# A minibinder against a putative pre-16S rRNA nuclease

The starting design was a 65-residue, three-helix minibinder against a putative pre-16S rRNA nuclease from the Parcubacteria group. Nothing was measured in the lab: all structures and effects were computed predictions.

Target sequence: MEKMRYLGIDYGLRRIGVAVSDKEGRIAFPHSTIRREGDEDALQEIAALAKRENAEALVMGVPLAFSGDETEVSVAARAFGARLKGVADMPIFFENEVLTTRMARASGADTEHKDQSAAAIILQSYLDRTNQEERIKNQE

Starting binder: NYTMEEFLELSAEIFEAFMESGIPSTIENVVDFVEEYLKENGIDVDDAFEENLYQLVAELVEEAQ

A model of the two together, with the target as the first chain:
């Protein structure tokens, strides 16, 4: 299967974090933060960024409640992602992120991800899982 | 750095204040309220923590409906 560059998106109610992978989709790096003043401007800014970075796919975090249930915020995030897929004209993958995990990172309790952006953590989690699945598949 | 306990306590405090305000329960109203609450009370938190506050207070408001 061919390798590709990914853009990682951390959906926030006021801010959107962006990360980018290497060209082979193995390692995520923090990139930037976009102030979300209006959805249309944010969508266009992310789409332009994806083209500038030569990304071919998007990975977006979907915030879930403590219980793991979807909320109005989760629905808003998915709706934003659906629009982003159309504007950027590329596939989008969703990475569910339970609120307790996000809070542990913000509080400094998650020493494993202490100095990474949330967008980079979301993207890296997706890449790690995808690469693990490829590794297991190839061993058969 | 804020502990998980401090985060939850602050979130509950803001949630209770929002519910007492009578403001209609929309995501935007909750976010605006949280932002103003932090400013008016001199609570200085980093951006990631602030976004998590928005999300938890919005969740609490939704659950209360």

Helix 3 made most of the binder's contacts. Its E51 hydrogen-bonded to the target backbone at L13, R14 and R15 and, with binder D47 and E50, formed salt bridges to target R15. From helix 2, E28, D32 and E35 paired with target R14, while I27 and V31 lay against target L13. Binder M4, F7, N52, Q55 and L56 gathered around target L99 and M103, and binder E62 reached target T71 and E72.

Each variant was made from the baseline, the best design up to that point, and compared with it.

## The arginine pair and the M103 patch

E28M+E35V+D47T+L56K was predicted to bind far more loosely than the baseline and was dropped. It could not be placed reliably on the target, so its contacts were unknown. The mutations removed acidic partners of target R14 and R15 and put a charge where leucine had met target L99. Either change could plausibly have hurt, but their effects were not separated.

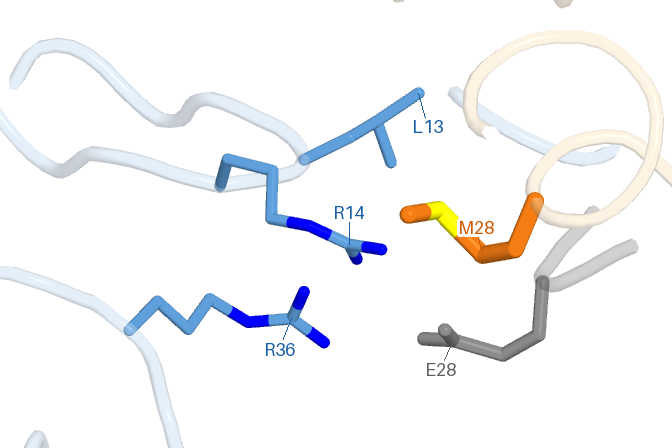
E28M laid onto the earlier pose near target L13, R14 and R36, with the old side chain gray, the new one orange and target residues blue. In every panel, a dashed line is a polar contact in that particular model; the text follows the consensus of the predictions, so the two can differ.

F7M retained about the same predicted affinity and was not carried forward. Methionine rested on target M103 as phenylalanine had. Binder L8 and L56 also reached M103, and binder M4 met target A104, to no clear benefit. An aromatic ring seemed unnecessary at this position.

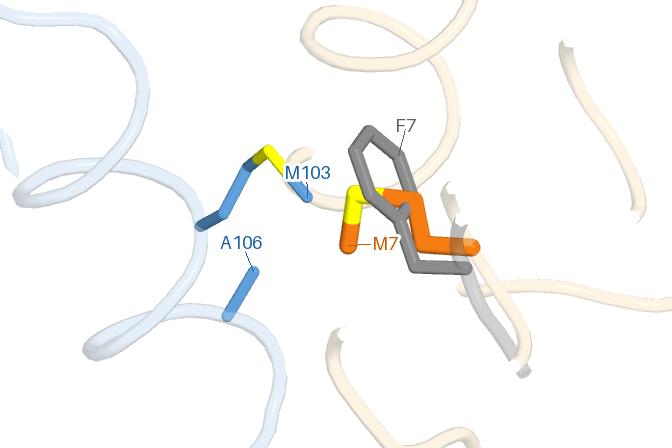
F7M beside target M103 and A106.

The computed effect of F7W+D47Y+N52V+Y54Q on binding was negative, and the baseline stood. The binder adopted a different pose, with W7 against target M103 and A106. Binder Y47 lay by target D110 and K114 instead of pairing with R15, and binder V52 had no stable contact to replace the hydrogen bond to target R102. Position 54 moved from target L13 and R14 to P63, V73 and R102. No single mutation could be blamed.

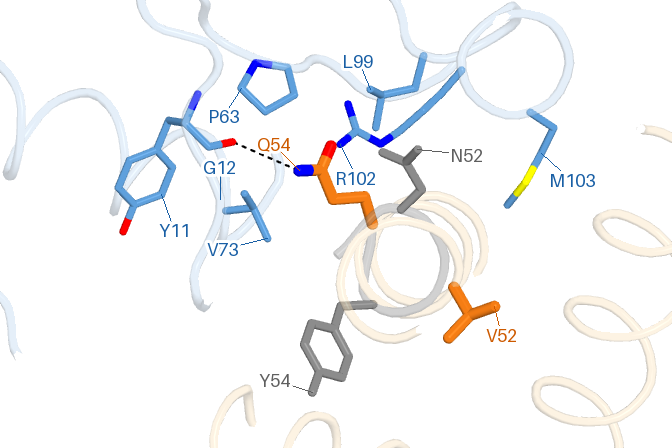
Y54Q and N52V, with the old binder laid onto the new pose, near target P63, V73, R102 and M103.

## Along helix 3

Bearing E62D, the binder was expected to bind less strongly, so E62 stayed. Glutamate had lain against target T71 and E72 and hydrogen-bonded to the E72 backbone. Aspartate, one methylene shorter, lost these contacts but remained near the negative charge of E72. It apparently kept the repulsion without the reach that had compensated for it.

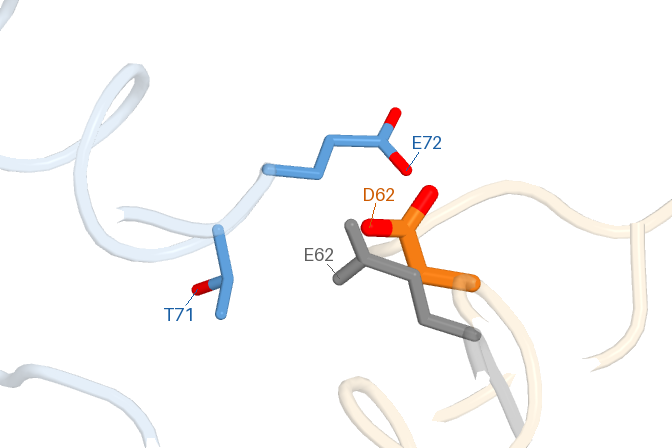
E62D beside target T71 and E72.

With F49I in place, predicted binding rose, and this variant became the baseline. Phenylalanine had made no lasting contact, and isoleucine only grazed target A106. Elsewhere, binder N1 gained a hydrogen bond to the target S107 backbone and binder A48 met target A106, while binder Q55 left target P63. The benefit may have been indirect, with a smaller side chain letting its neighbors settle against the target helix.

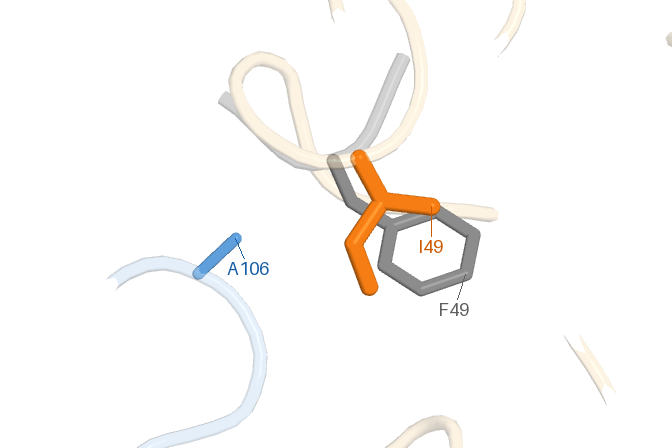
F49I beside target A106.

E51D was predicted to loosen binding and was discarded. Aspartate kept the salt bridge to target R15 but lost the packing against G12 and R14 and the hydrogen bonds to the L13–R15 backbone. Hydrogen bonds from binder N1 to target S107 and from binder Q55 to target R102 also disappeared. Charge alone seemed insufficient: the carboxylate probably needed glutamate's length to reach the backbone amides.

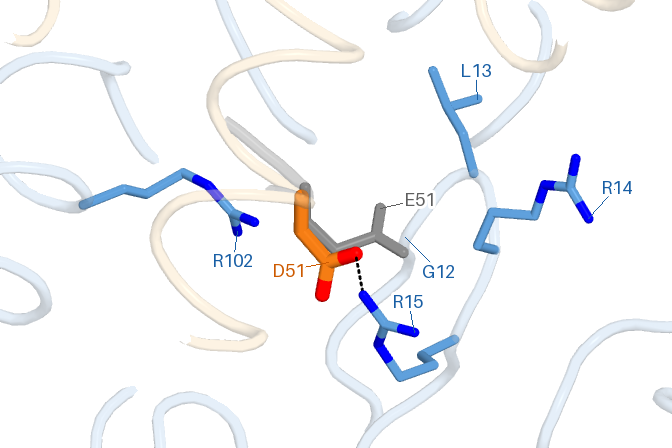
E51D with target G12, L13, R14, R15 and R102.

E40D+Y54F+Q55I+L56F improved the modelled affinity, and all four mutations joined F49I in the baseline. Binder Q55 had hydrogen-bonded to target R102 and the L64 backbone, whereas isoleucine nestled against target P63 and V73. Binder F54 kept the contacts with target L13 and R14, binder F56 kept those with target F66 and L99, and position 40 stayed off the interface. Binder M4 also reached target T100, and binder F7 reached target L99. A better nonpolar fit was a likely explanation, although no mutation was tested alone.

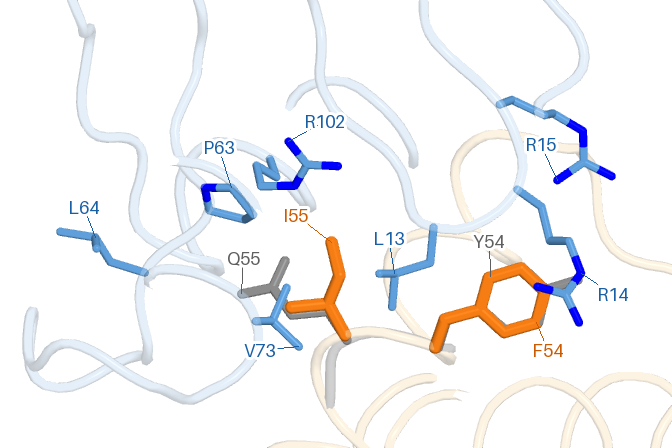
Q55I and Y54F with target L13, R14, P63, L64, V73 and R102.

## The binder's N-terminus and the start of helix 3

The computed outcome of N1Q was essentially flat, and N1 was kept. Asparagine had only brushed target S107 in this baseline, and glutamine brushed both A106 and S107. Such light contact at the rim probably contributed little.

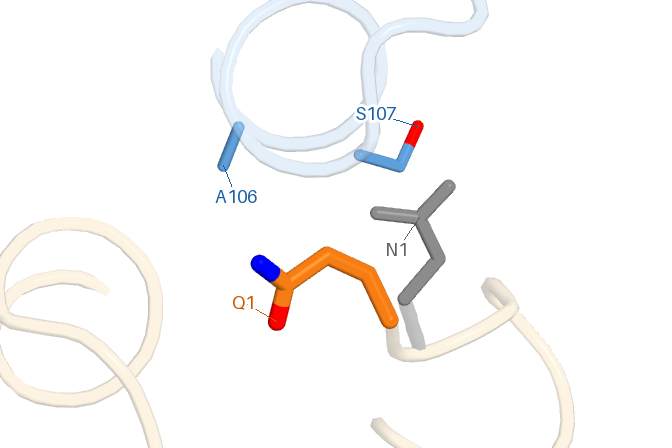
N1Q beside target A106 and S107.

Carrying D32E+I49R+E50D+E51I, the binder was predicted to bind much less strongly, and the variant was dropped. No dependable pose emerged. D32E and E50D preserved the charges that had paired with target R14 and R15. However, I49R put a charge where isoleucine had met target M103 and A106, and E51I removed the carboxylate that had held the target backbone. The latter was a reasonable suspect given E51D, but it was not isolated.

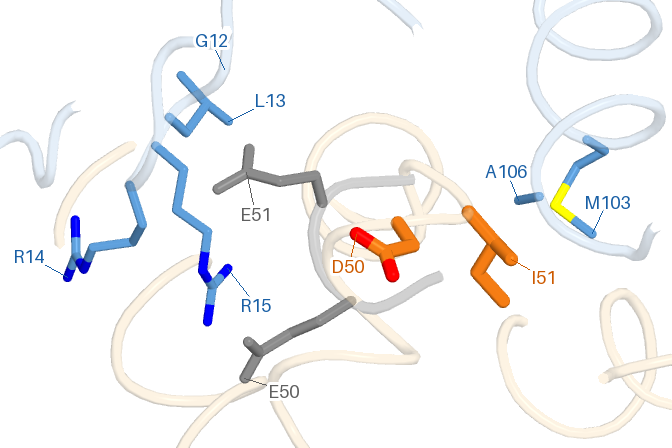
E51I and E50D laid onto the earlier pose near target G12, L13, R14 and R15.

With A48E, predicted binding stayed about level, and the baseline was unchanged. Glutamate touched target A106 as alanine had, while binder I49 lost contact with target M103 and A106. The added charge gained no salt bridge.

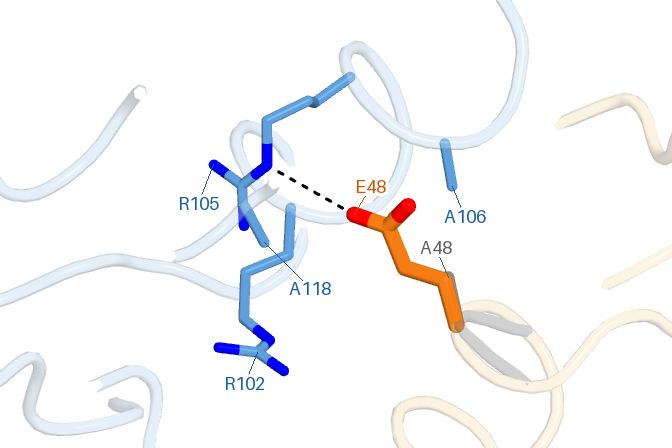
A48E with target R102, R105, A106 and A118.

Y2L+T3Y+E51Q+N52Y was modelled as binding far more loosely and was set aside. Its position on the target was uncertain. Binder Y2 and T3 had made only glancing contacts, but binder N52 had sat against target L99 and M103 and hydrogen-bonded to R102. Tyrosine may have crowded that site, and neutral glutamine at 51 could not have kept the salt bridge to target R15.

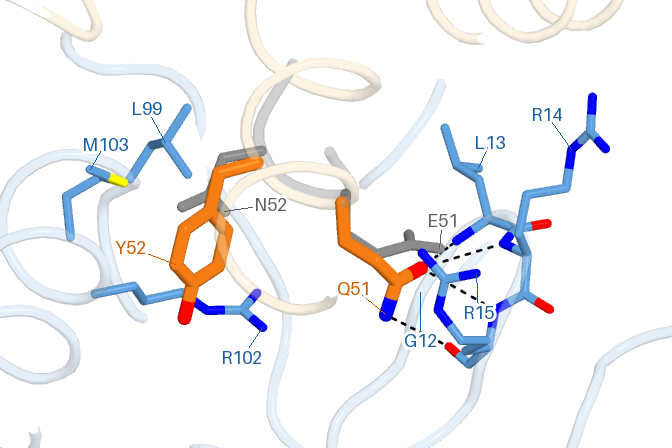
E51Q and N52Y with target G12–R15, L99, R102 and M103.

## Helices 1 and 2 and the loop between them

T3F+F7Q+E28S+A58V greatly diminished the predicted affinity and was not kept. The binder took up another pose, in which S28 contacted target R5 and E53 in place of the former salt bridge to R14. Position 7 lost target L99 and M103, and neither F3 nor V58 of the binder held a contact. Losing a hydrophobic contact and a charge pair together may have destabilized the original pose.

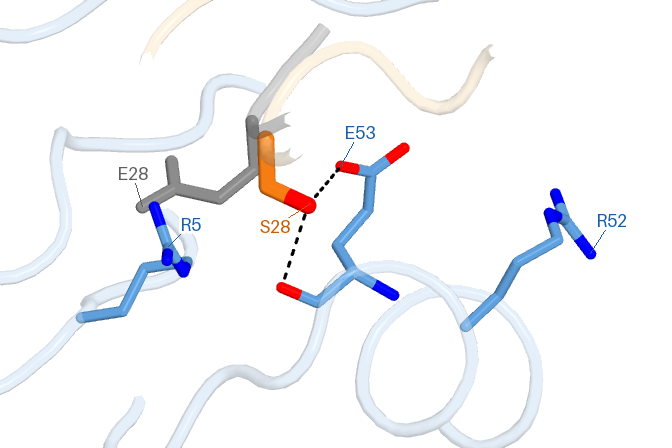
E28S, with the old binder laid onto the new pose, near target R5, R52 and E53.

The computed effect of F7I+E28N+N52D+E59Q was strongly negative, so the baseline stood. Position 7 shifted from target L99 and M103 to S107, and position 28 lost its salt bridge to target R14. Binder D52 formed a salt bridge with target R102 but exchanged L99 and M103 for A106. Binder Q59 kept target A65 and T71 and added L99. Elsewhere, binder L8 and F56 gained contacts while M4, A48 and I49 lost some. The new interactions apparently did not make up for the losses.

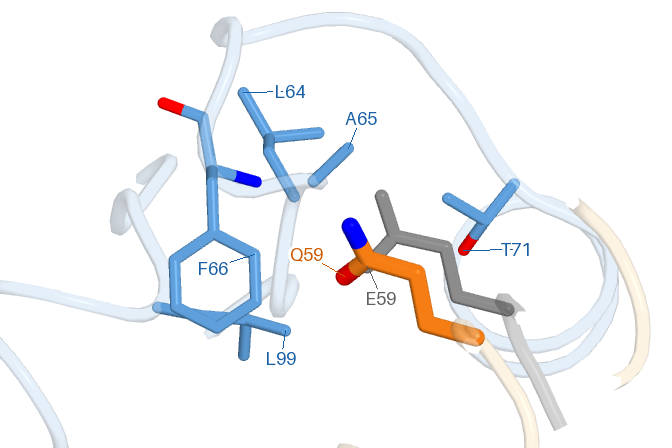
E59Q with target L64, A65, F66, T71 and L99.

Bearing I23L, the binder was expected to bind with much the same strength, and I23 stayed. Neither side chain engaged the target from this loop, consistent with a conservative swap outside the interface.

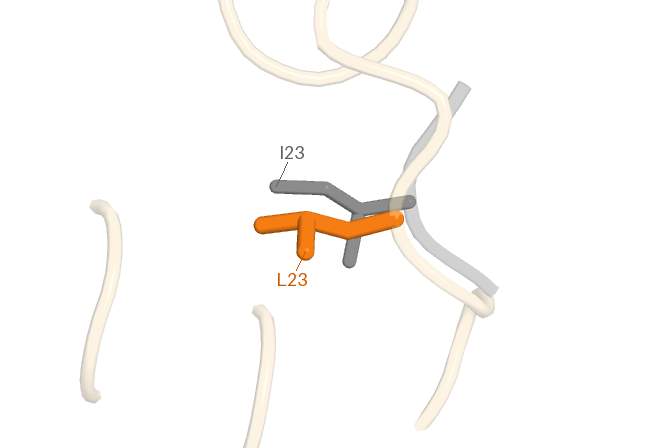
I23L, with no target residue close enough to be drawn.

## The target's T71–V73 edge

With E62K in place, predicted binding fell, and the mutation was rejected. Lysine removed the like-charge pairing with target E72 and still touched that residue, but it lost the backbone hydrogen bond and the contact with target T71. Binder E51 also lost its packing against target R14, as did binder I55 against target V73. Together with E62D, this suggested that glutamate's fit and hydrogen bond outweighed the nearby repulsion.

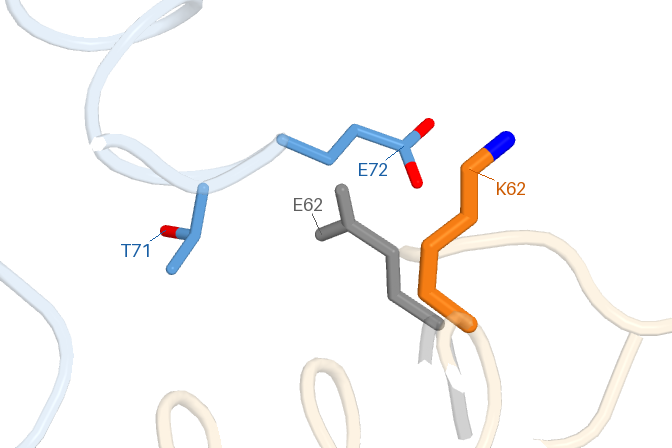
E62K beside target T71 and E72.

A58M was predicted to bind more tightly and became the baseline. Alanine had scarcely reached target V73, whereas methionine packed against it, and binder I55 shifted from V73 to target R102. The longer, flexible side chain probably filled space that alanine had left open.

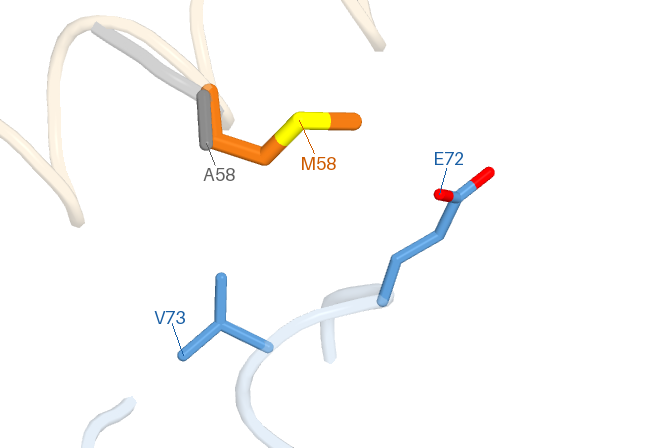
A58M beside target E72 and V73.

## The whole interface

The best design carried E40D+F49I+Y54F+Q55I+L56F+A58M. It was predicted to bind far better than the starting design, and its interface was modelled with confidence.

Final binder: NYTMEEFLELSAEIFEAFMESGIPSTIENVVDFVEEYLKDNGIDVDDAIEENLFIFVMELVEEAQ

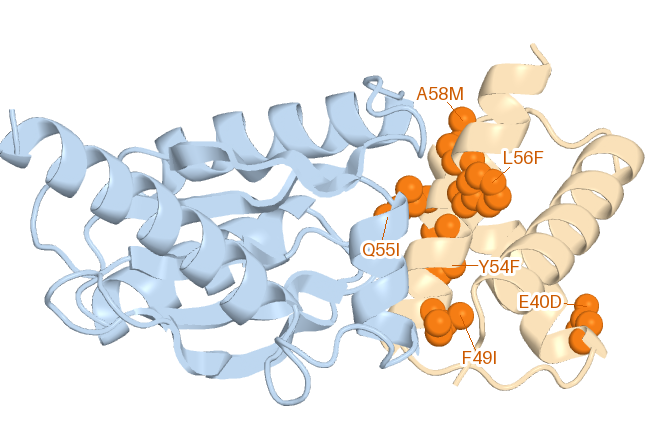
The final complex, with the target pale blue, the binder pale orange and side chains that differ from the start as orange spheres.

The predictions favored an acidic face toward target R14 and R15, supplied by binder D32, E35, D47, E50 and E51. Single mutations made the clearest case for glutamate at binder positions 51 and 62, where it reached the target backbone and aspartate did not.

Alongside these polar anchors, they favored hydrophobic side chains: binder I27, V31 and F54 at target L13, binder I55 at target P63, and binder M4, F7 and F56 across the target's F66, L99 and M103 patch. Isoleucine at 49 and methionine at 58 each improved predicted binding on their own. Positions 1, 7, 23 and 48 tolerated the single mutations tried.

The predictions argued against shortening either anchoring glutamate or reversing the charge at 62. Removing acids that faced the target arginines, or replacing binder N52, also accompanied weaker predicted binding, although those warnings came only from combined mutations.